The target was 2-C-methyl-D-erythritol 2,4-cyclodiphosphate synthase.

Target sequence: MSLRIGHGLDAHRLALGRPLMLGGVPIPSDQGLAGHSDGDAAAHALADACLGAAGLGTMGDHFPSGDERWRGVSGREFLELVAARLAAAGARVLSAQVVLVCAQPRLGPFFASMGETMSEALGAPHGTVVVGATSGDGLGAAGRGEGILASAVALLEIG

Starting binder sequence: SPLEDFLAVGFKDPEIEFIVLRLAAIGKQENVSADEFMRLIKEKFGDQLSEKELRATRKYYENI

Computed backbone of the complex, before any changes:
């Protein structure tokens, strides 16, 4: 049995008229995240953290953005695919945290559901993934409300 | 406070500084020993952290 750590970062621009999906949860908002997928920065950052911890590379290695097979795939679905690859490598997620930099909307009411959804998608016990946020205090693109940044860390066990 | 002492070091890469803080929190939650935590940090980030930053990381972890 061996412990491993990983981290992931992802960011997407906000656009009017798109749904906002974070941590596999639809968030009421007049803006959502742009991209080929549903733009779920929280799920993508977590996926990278888990893959990196397992020594399996990045989401881009597994799900290239130029590959039409992955167009429209949700963040939750990506985490389910990652979970299968972790299992094949004999790895499991012990604990993970995702922090979102998001000026608007306020995400506090959704932290528990995001954590539950991402934990379930990874095939992990209740409470494995914990979510938090900060506004960015007006600083940077995310703090100015131009996009959302996600930072994830994960602790895995292999073997 | 341990956090204030850690931040006073002024890590060269603020992204890594933030990552280390979050990894320390989950390491403590999972009762990872300081020796094991530092092994993990060195394995993942050793080429990107100075000796001073590594010492600060261990000190922070031991005091939270």
């Amino acid at each position: 049995m061996s412990l491993r750590i990983g981290h992931g970062l992802d960011a997407h621009r906000l656009a009017l008229g798109r749904p906002l999906m974070l941590g596999g949860v639809p968030i009421p908002s007049d803006q959502g995240l742009a991209g080929h997928s549903d733009g779920d920065a929280a799920a993508h950052a977590l996926a990278d953290a888990c893959l990196g911890a397992a020594g399996l590379g990045t989401m881009g290695d597994h799900f290239p953005s130029g590959d039409e097979r992955w167009r429209g795939v949700s963040g939750r679905e990506f985490l389910e695919l990652v979970a299968a690859r972790l299992a094949a490598a004999g790895a499991r997620v012990l604990s993970a945290q995702v922090v979102l930099v998001c000026a608007q909307p306020r995400l506090g009411p959704f932290f528990a559901s995001m954590g539950e959804t991402m934990s379930e998608a990874l095939g992990a016990p209740h409470g494995t993934v914990v979510v938090g946020a900060t506004s960015g205090d007006g600083l940077g693109a995310a703090g100015r409300g131009e996009g959302i940044l996600a930072s994830a860390v994960a602790l895995l066990e292999i073997g | 406070s341990p956090l204030e002492d850690f931040l006073a070091v002024g890590f060269k890469d603020p992204e890594i500084e933030f990552i280390v803080l979050r990894l320390a929190a989950i390491g403590k939650q999972e009762n990872v020993s300081a020796d094991e935590f530092m092994r993990l940090i060195k394995e993942k980030f050793g080429d990107q952290l100075s000796e001073k930053e590594l010492r600060a990381t261990r000190k922070y972890y031991e005091n939270i």

All structures and outcomes described here were computed, and none was measured experimentally.

## Step 1: position 22

Replacing R with Q at position 22, in the binder's second helix, gave a far better predicted binder. R22 had hydrogen-bonded to target Q97 and rested against V153. Q22 kept these contacts, packed against Q97 and S151, and added hydrogen bonds to the side chain and backbone of S151. A shorter, neutral amide, able to both donate and accept hydrogen bonds, probably suited this polar patch. The variant became the best design so far.

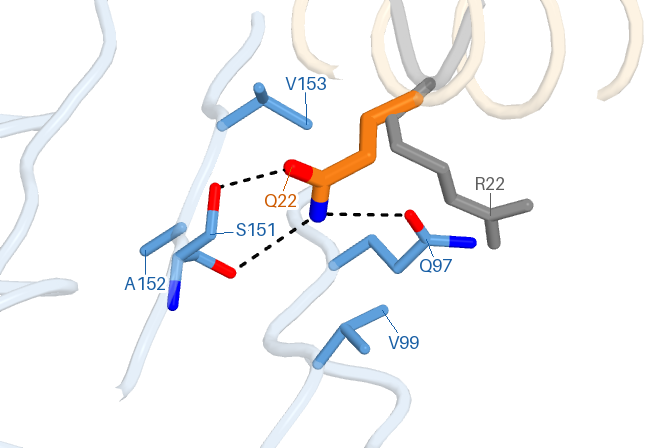
R to Q at position 22 near target Q97, S151 and V153, with the old side chain gray, the new one orange and target residues blue. Each close-up shows one of several predicted models, with close polar atoms joined by dashes; only those that persist from model to model count as bonds in the text.

## Step 2: position 44

K to R at position 44, in the third helix, was expected to reduce affinity. Both residues lay against target I5, but R44 traded the lysine's hydrogen bond to the I5 backbone for one to H7. The charge was unchanged, so the bulkier tip may have fitted less well. K44 stayed.

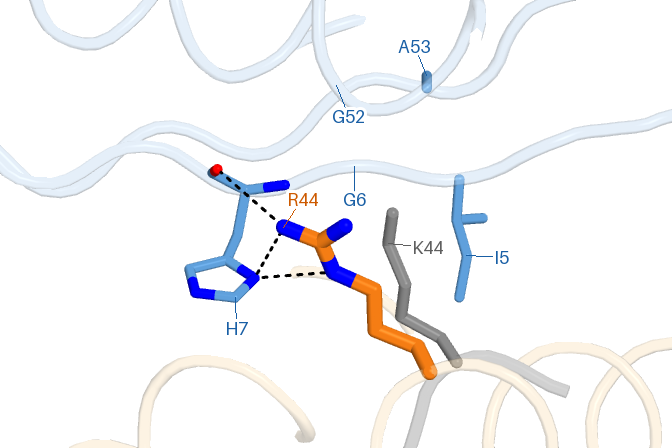
K to R at position 44, with target I5, H7 and G52.

## Step 3: position 29

With Q to Y at position 29, predicted binding was far weaker. Q29, late in the second helix, had hydrogen-bonded to target S95, whereas the tyrosine variant could not be placed reliably on the target. A rigid ring may be a poor substitute for a flexible amide here. Q29 was kept.

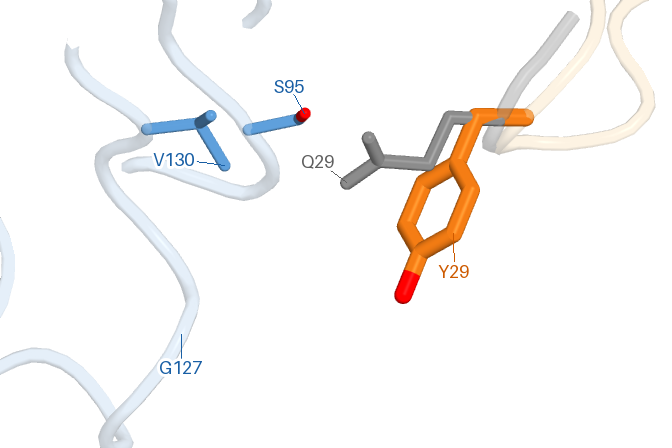
Q to Y at position 29, with target S95, G127 and V130.

## Step 4: position 23

The design with L to S at position 23 ranked far worse and was dropped. From the second helix, L23 had covered the hydrophobic strand residues I5 and V153 of the target. No dependable binding mode emerged with serine, which is probably too small and polar to cover them.

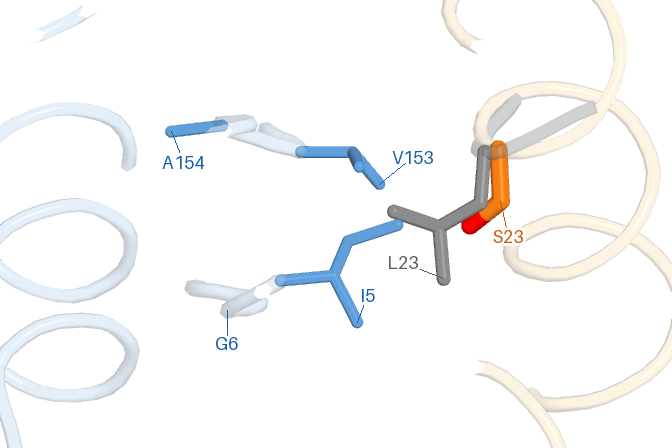
L to S at position 23, with target I5 and V153.

## Step 5: position 18

F to Y at position 18 was predicted to impair binding greatly. F18, in the second helix, had packed against target V99 and S151. Y18 only grazed them, and binder K44 lost its hydrogen bond to the target's I5 backbone. The added hydroxyl may have kept the ring from settling, and F18 remained.

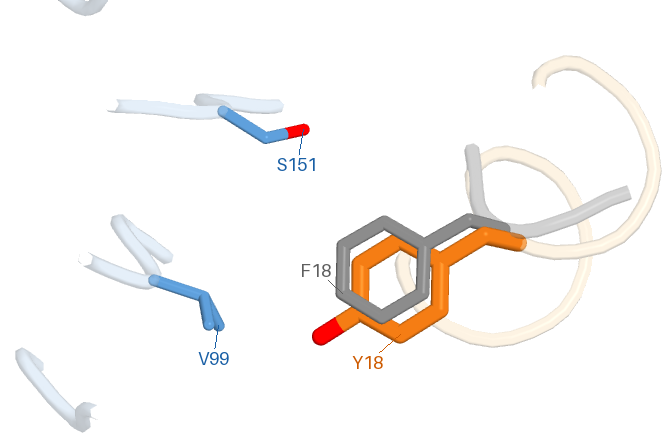
F to Y at position 18, with target V99 and S151.

## Step 6: position 26

Changing I to L at position 26, also in the second helix, made a much poorer predicted binder. I26 had sat against target S95, V153, A154 and L155. L26 reached A96 but left L155, and binder K44 again lost its hydrogen bond to target I5. Since these residues are isomers, the position of the branch probably mattered. I26 was retained.

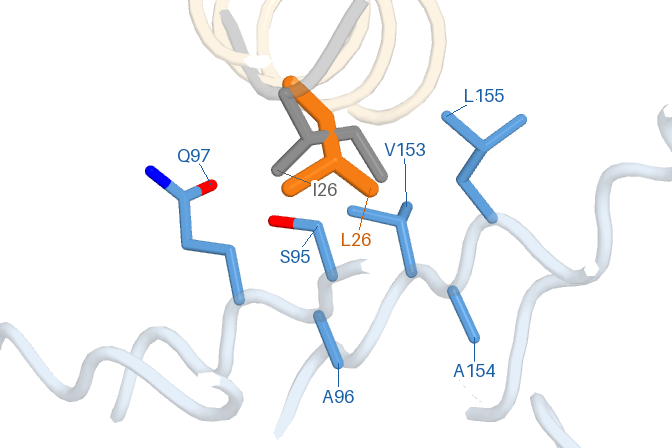
I to L at position 26, with target S95, A96, V153, A154 and L155.

## Step 7: positions 5 and 17

D to E at position 5, together with E to G at position 17, left predicted binding about the same. These binder positions, in the first and second helices, had no persistent contact with the target before or after, consistent with the neutral result. Neither replacement was kept.

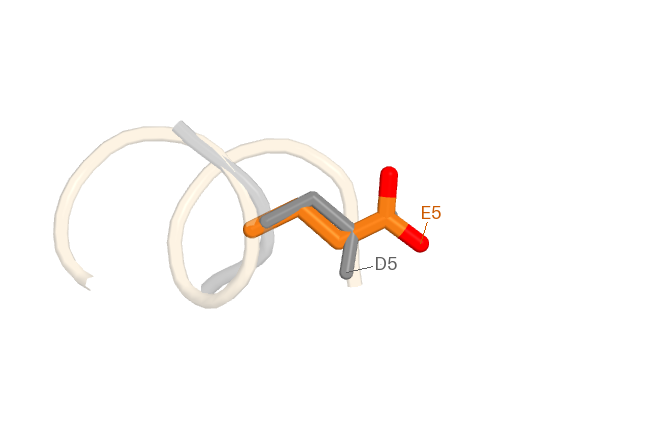
D to E at position 5, with no target residue near enough to draw.

## Step 8: positions 7, 27 and 30

L to K at position 7, G to T at position 27 and E to Q at position 30 were together expected to enhance affinity. Position 7, in the first helix, stayed clear of the target. In the second helix, T27 brushed target L155, where glycine had made no lasting contact. Q30 preserved the glutamate's packing on target S95 and L155, and also packed on L94 and hydrogen-bonded to its backbone. Binder I26 gained a hydrogen bond from its backbone to target S95, along with contact with Q97.

An amide can donate a hydrogen bond where a charged carboxylate cannot, making Q30 a plausible contributor, though it was not tested alone. All three replacements entered the best design so far.

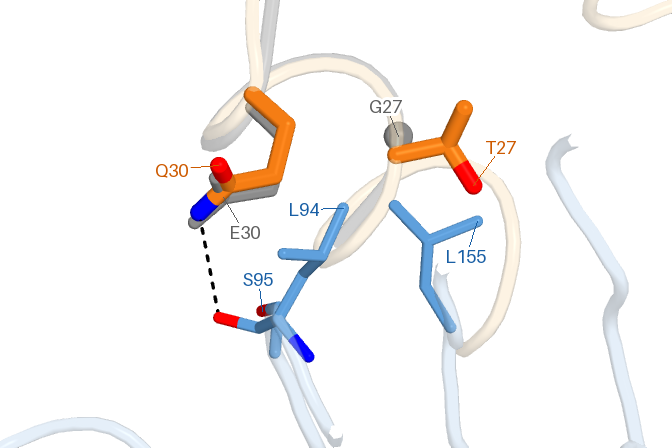
E to Q at position 30 and G to T at position 27, with target L94, S95 and L155.

## Step 9: positions 29 and 40

Pairing Q to I at position 29 with L to Y at position 40 ranked far worse, and the pair was discarded. The modelled complex became uncertain. Isoleucine could not reproduce the side-chain hydrogen bond from Q29 to target S95, while tyrosine may have crowded target L3 and I5, where L40 of the third helix had rested.

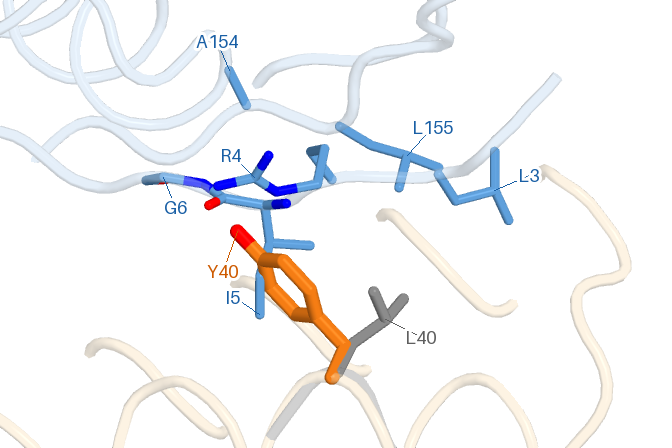
L to Y at position 40, overlaid on the earlier design's pose, with target L3 and I5.

## Step 10: positions 22, 41 and 44

Predicted binding was much weaker with Q to T at position 22, I to V at position 41 and K to V at position 44. Q22 had hydrogen-bonded to target Q97 and S151, while K44 packed on target I5 and I41 skimmed it. The variant had no reliable placement, perhaps because each new side chain was shorter. It was set aside.

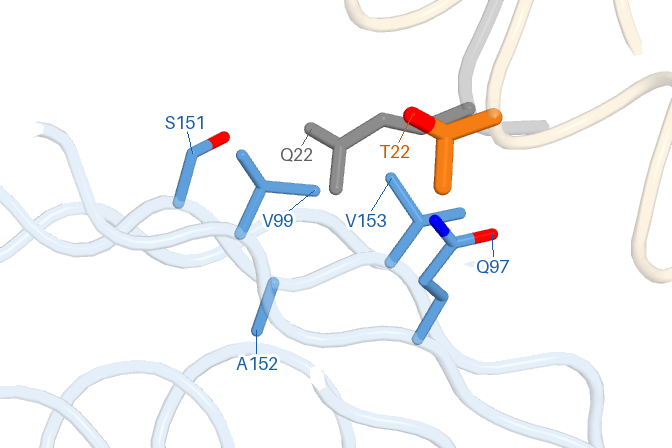
Q to T at position 22, with target Q97, S151 and V153.

## Step 11: positions 22 and 30

Q to T at position 22, this time with Q to I at position 30, again gave a far poorer predicted binder. Its position on the target was unresolved. Threonine may have been too short to bridge target Q97 and S151, and isoleucine lacked the amide that had bonded to the target's L94 backbone. Both glutamines stayed.

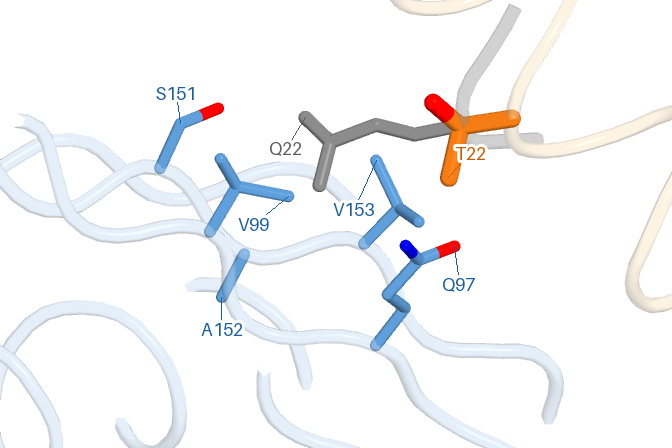
Q to T at position 22, with target Q97, V99 and S151.

## Step 12: positions 23 and 44

L to Y at position 23 and K to R at position 44 were predicted to impair binding severely. Y23 kept the leucine's contacts with target I5 and V153, extended to G6 and H7, and hydrogen-bonded to the H7 backbone. However, R44 only glanced off target I5 and H7, binder E15 left target L9, and binder I26 lost its packing and hydrogen bond with target S95.

The large ring may have displaced the helix, although R44 had already ranked worse alone. New contacts at one site can come at the expense of others. Neither replacement was adopted.

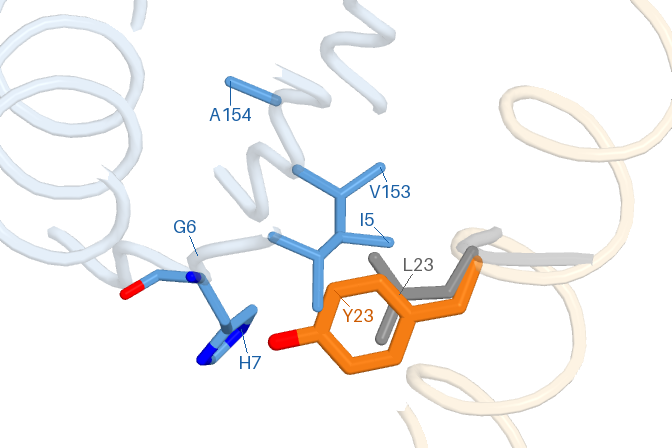
L to Y at position 23, with target I5, G6, H7 and V153.

## Step 13: positions 15 and 42

The combination of E to I at position 15 and K to R at position 42 was a better predicted binder. In the second helix, E15 had packed against target L9, which I15 touched only lightly. Position 42, in the third helix, had no stable target contact with either residue. Removing a charge beside a leucine might have helped, but the contacts did not explain the gain. This became the best design so far.

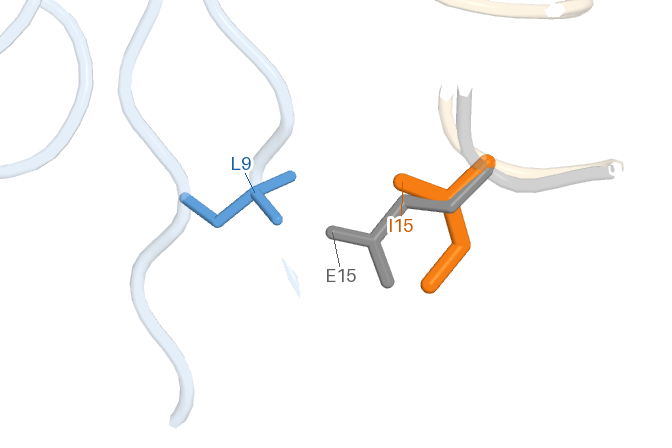
E to I at position 15, with target L9.

## Step 14: position 26

I to A at position 26 was expected to reduce affinity. A26 retained the hydrogen bond from its backbone to target S95 but lost all the isoleucine's packing on S95, A96, Q97, V153, A154 and L155. A methyl group was probably too small to fill this site, and I26 stayed.

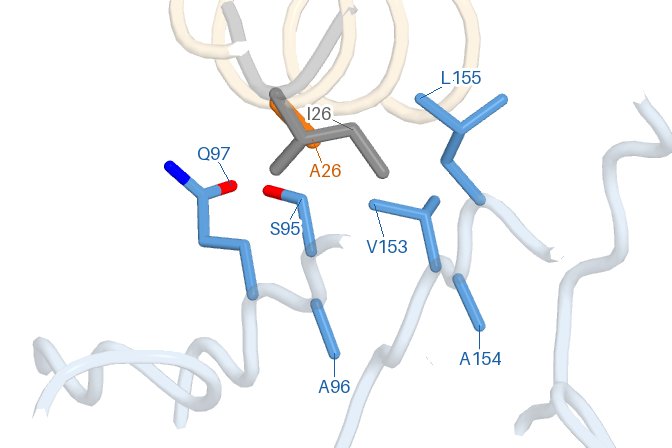
I to A at position 26, with target S95 to Q97 and V153 to L155.

## Step 15: positions 19, 22 and 44

A variant carrying I to W at position 19, Q to I at position 22 and K to S at position 44 ranked far worse and was rejected. No trustworthy complex was predicted. Tryptophan may have crowded target H7, where I19 had packed, isoleucine could not supply the glutamine's hydrogen bonds, and serine offered less reach toward target I5.

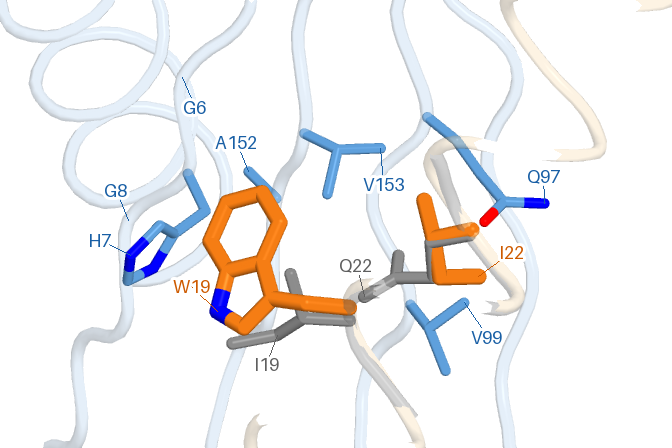
Q to I at position 22 and I to W at position 19, overlaid on the earlier design's pose, with target H7, Q97 and V153.

## Step 16: positions 40 and 45

L to M at position 40 plus F to T at position 45 made predicted binding far weaker. From the third helix, L40 had met target L3 and I5, and F45 had met H7. The variant could not be positioned with confidence. Losing the aromatic ring was the larger chemical change, but its effect was not isolated. Both original residues remained.

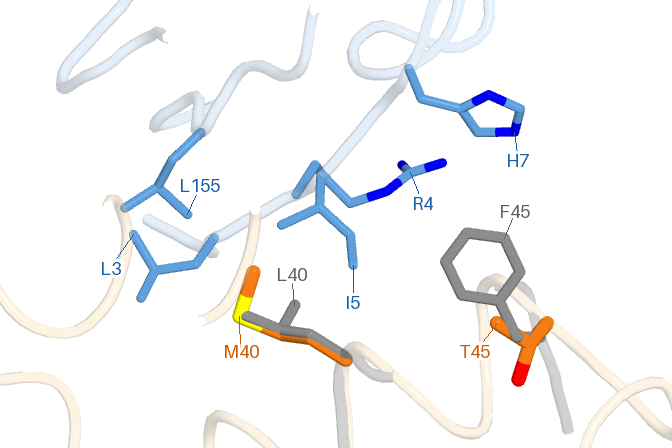
L to M at position 40 and F to T at position 45, overlaid on the earlier design's pose, with target L3, I5 and H7.

## Step 17: positions 18 and 22

F to W at position 18 and Q to W at position 22 were expected to reduce affinity sharply. W18 still packed on target V99 and S151. W22 lay against target Q97, V99 and V153, but without the glutamine's hydrogen bonds. Binder I26 and Q29 also lost their hydrogen bonds to target S95, suggesting that the bulky rings disturbed the fit along the helix. The pair was not kept.

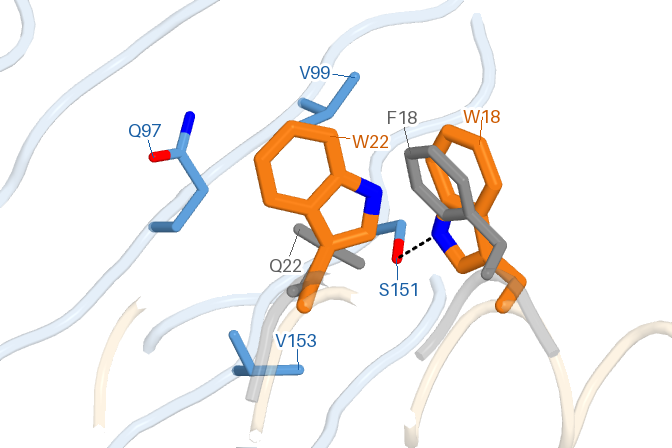
Q to W at position 22 and F to W at position 18, with target Q97, V99, S151 and V153.

## Step 18: positions 18, 19 and 36

F to S at position 18, I to M at position 19 and E to A at position 36 produced a much poorer predicted binder, with no well-defined pose. Serine removed the ring that had covered target V99 and S151, a plausible cause, but methionine also altered the side chain facing target H7. E36, in the third helix, had only brushed target L3. None was carried forward.

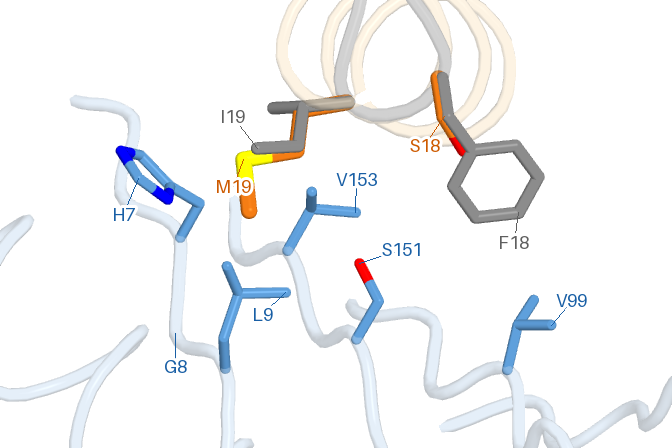
I to M at position 19 and F to S at position 18, overlaid on the earlier design's pose, with target H7, V99 and S151.

## Step 19: positions 19, 22 and 39

I to L at position 19, Q to F at position 22 and R to S at position 39 together ranked far worse. The binding mode was uncertain. Phenylalanine could not hydrogen-bond to target Q97 and S151 as Q22 had, and leucine changed the shape presented to target H7. R39, in the third helix, had made only slight contact with target L3. The best design so far stood.

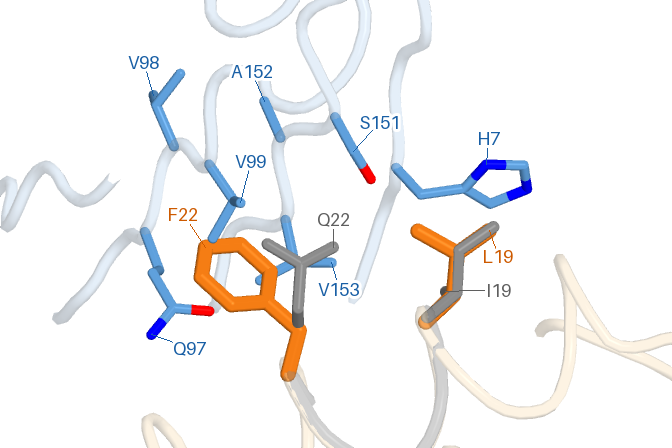
Q to F at position 22 and I to L at position 19, overlaid on the earlier design's pose, with target H7, Q97 and S151.

## The final design and what the predictions favor

The best design overall came from step 13 and carried the replacements from steps 1, 8 and 13. It was a far better predicted binder than the start, with a confidently modelled interface.

Final binder sequence: SPLEDFKAVGFKDPIIEFIVLQLAAITKQQNVSADEFMRLIREKFGDQLSEKELRATRKYYENI

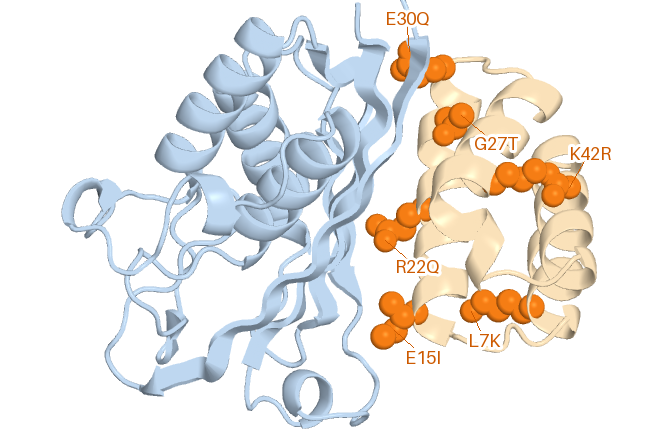
The final complex, with the target pale blue, the binder pale orange and side chains that differ from the start as orange spheres.

The predictions favor a binder whose second helix lays closely fitted hydrophobic side chains across the target's strands: F18 on target V99 and S151, I19 on H7, L23 on I5 and V153, and I26 between S95 and L155. Beside these, they favor neutral amides: Q22 for target Q97 and S151, Q29 for S95, and Q30 for the L94 backbone. Binder V32, L40, K44 and F45 complete the interface with packing along target L3, I5 and H7.

Single replacements argue against shrinking binder L23 or I26, moving the branch at 26, or placing tyrosine at 18 or 29 or arginine at 22 or 44. The preferences at 19, 30, 40 and 45 are less certain because those positions changed only in combinations. Above all, the predictions favor keeping glutamine at 22, since every variant that gave it up ranked far worse, although each also carried other replacements.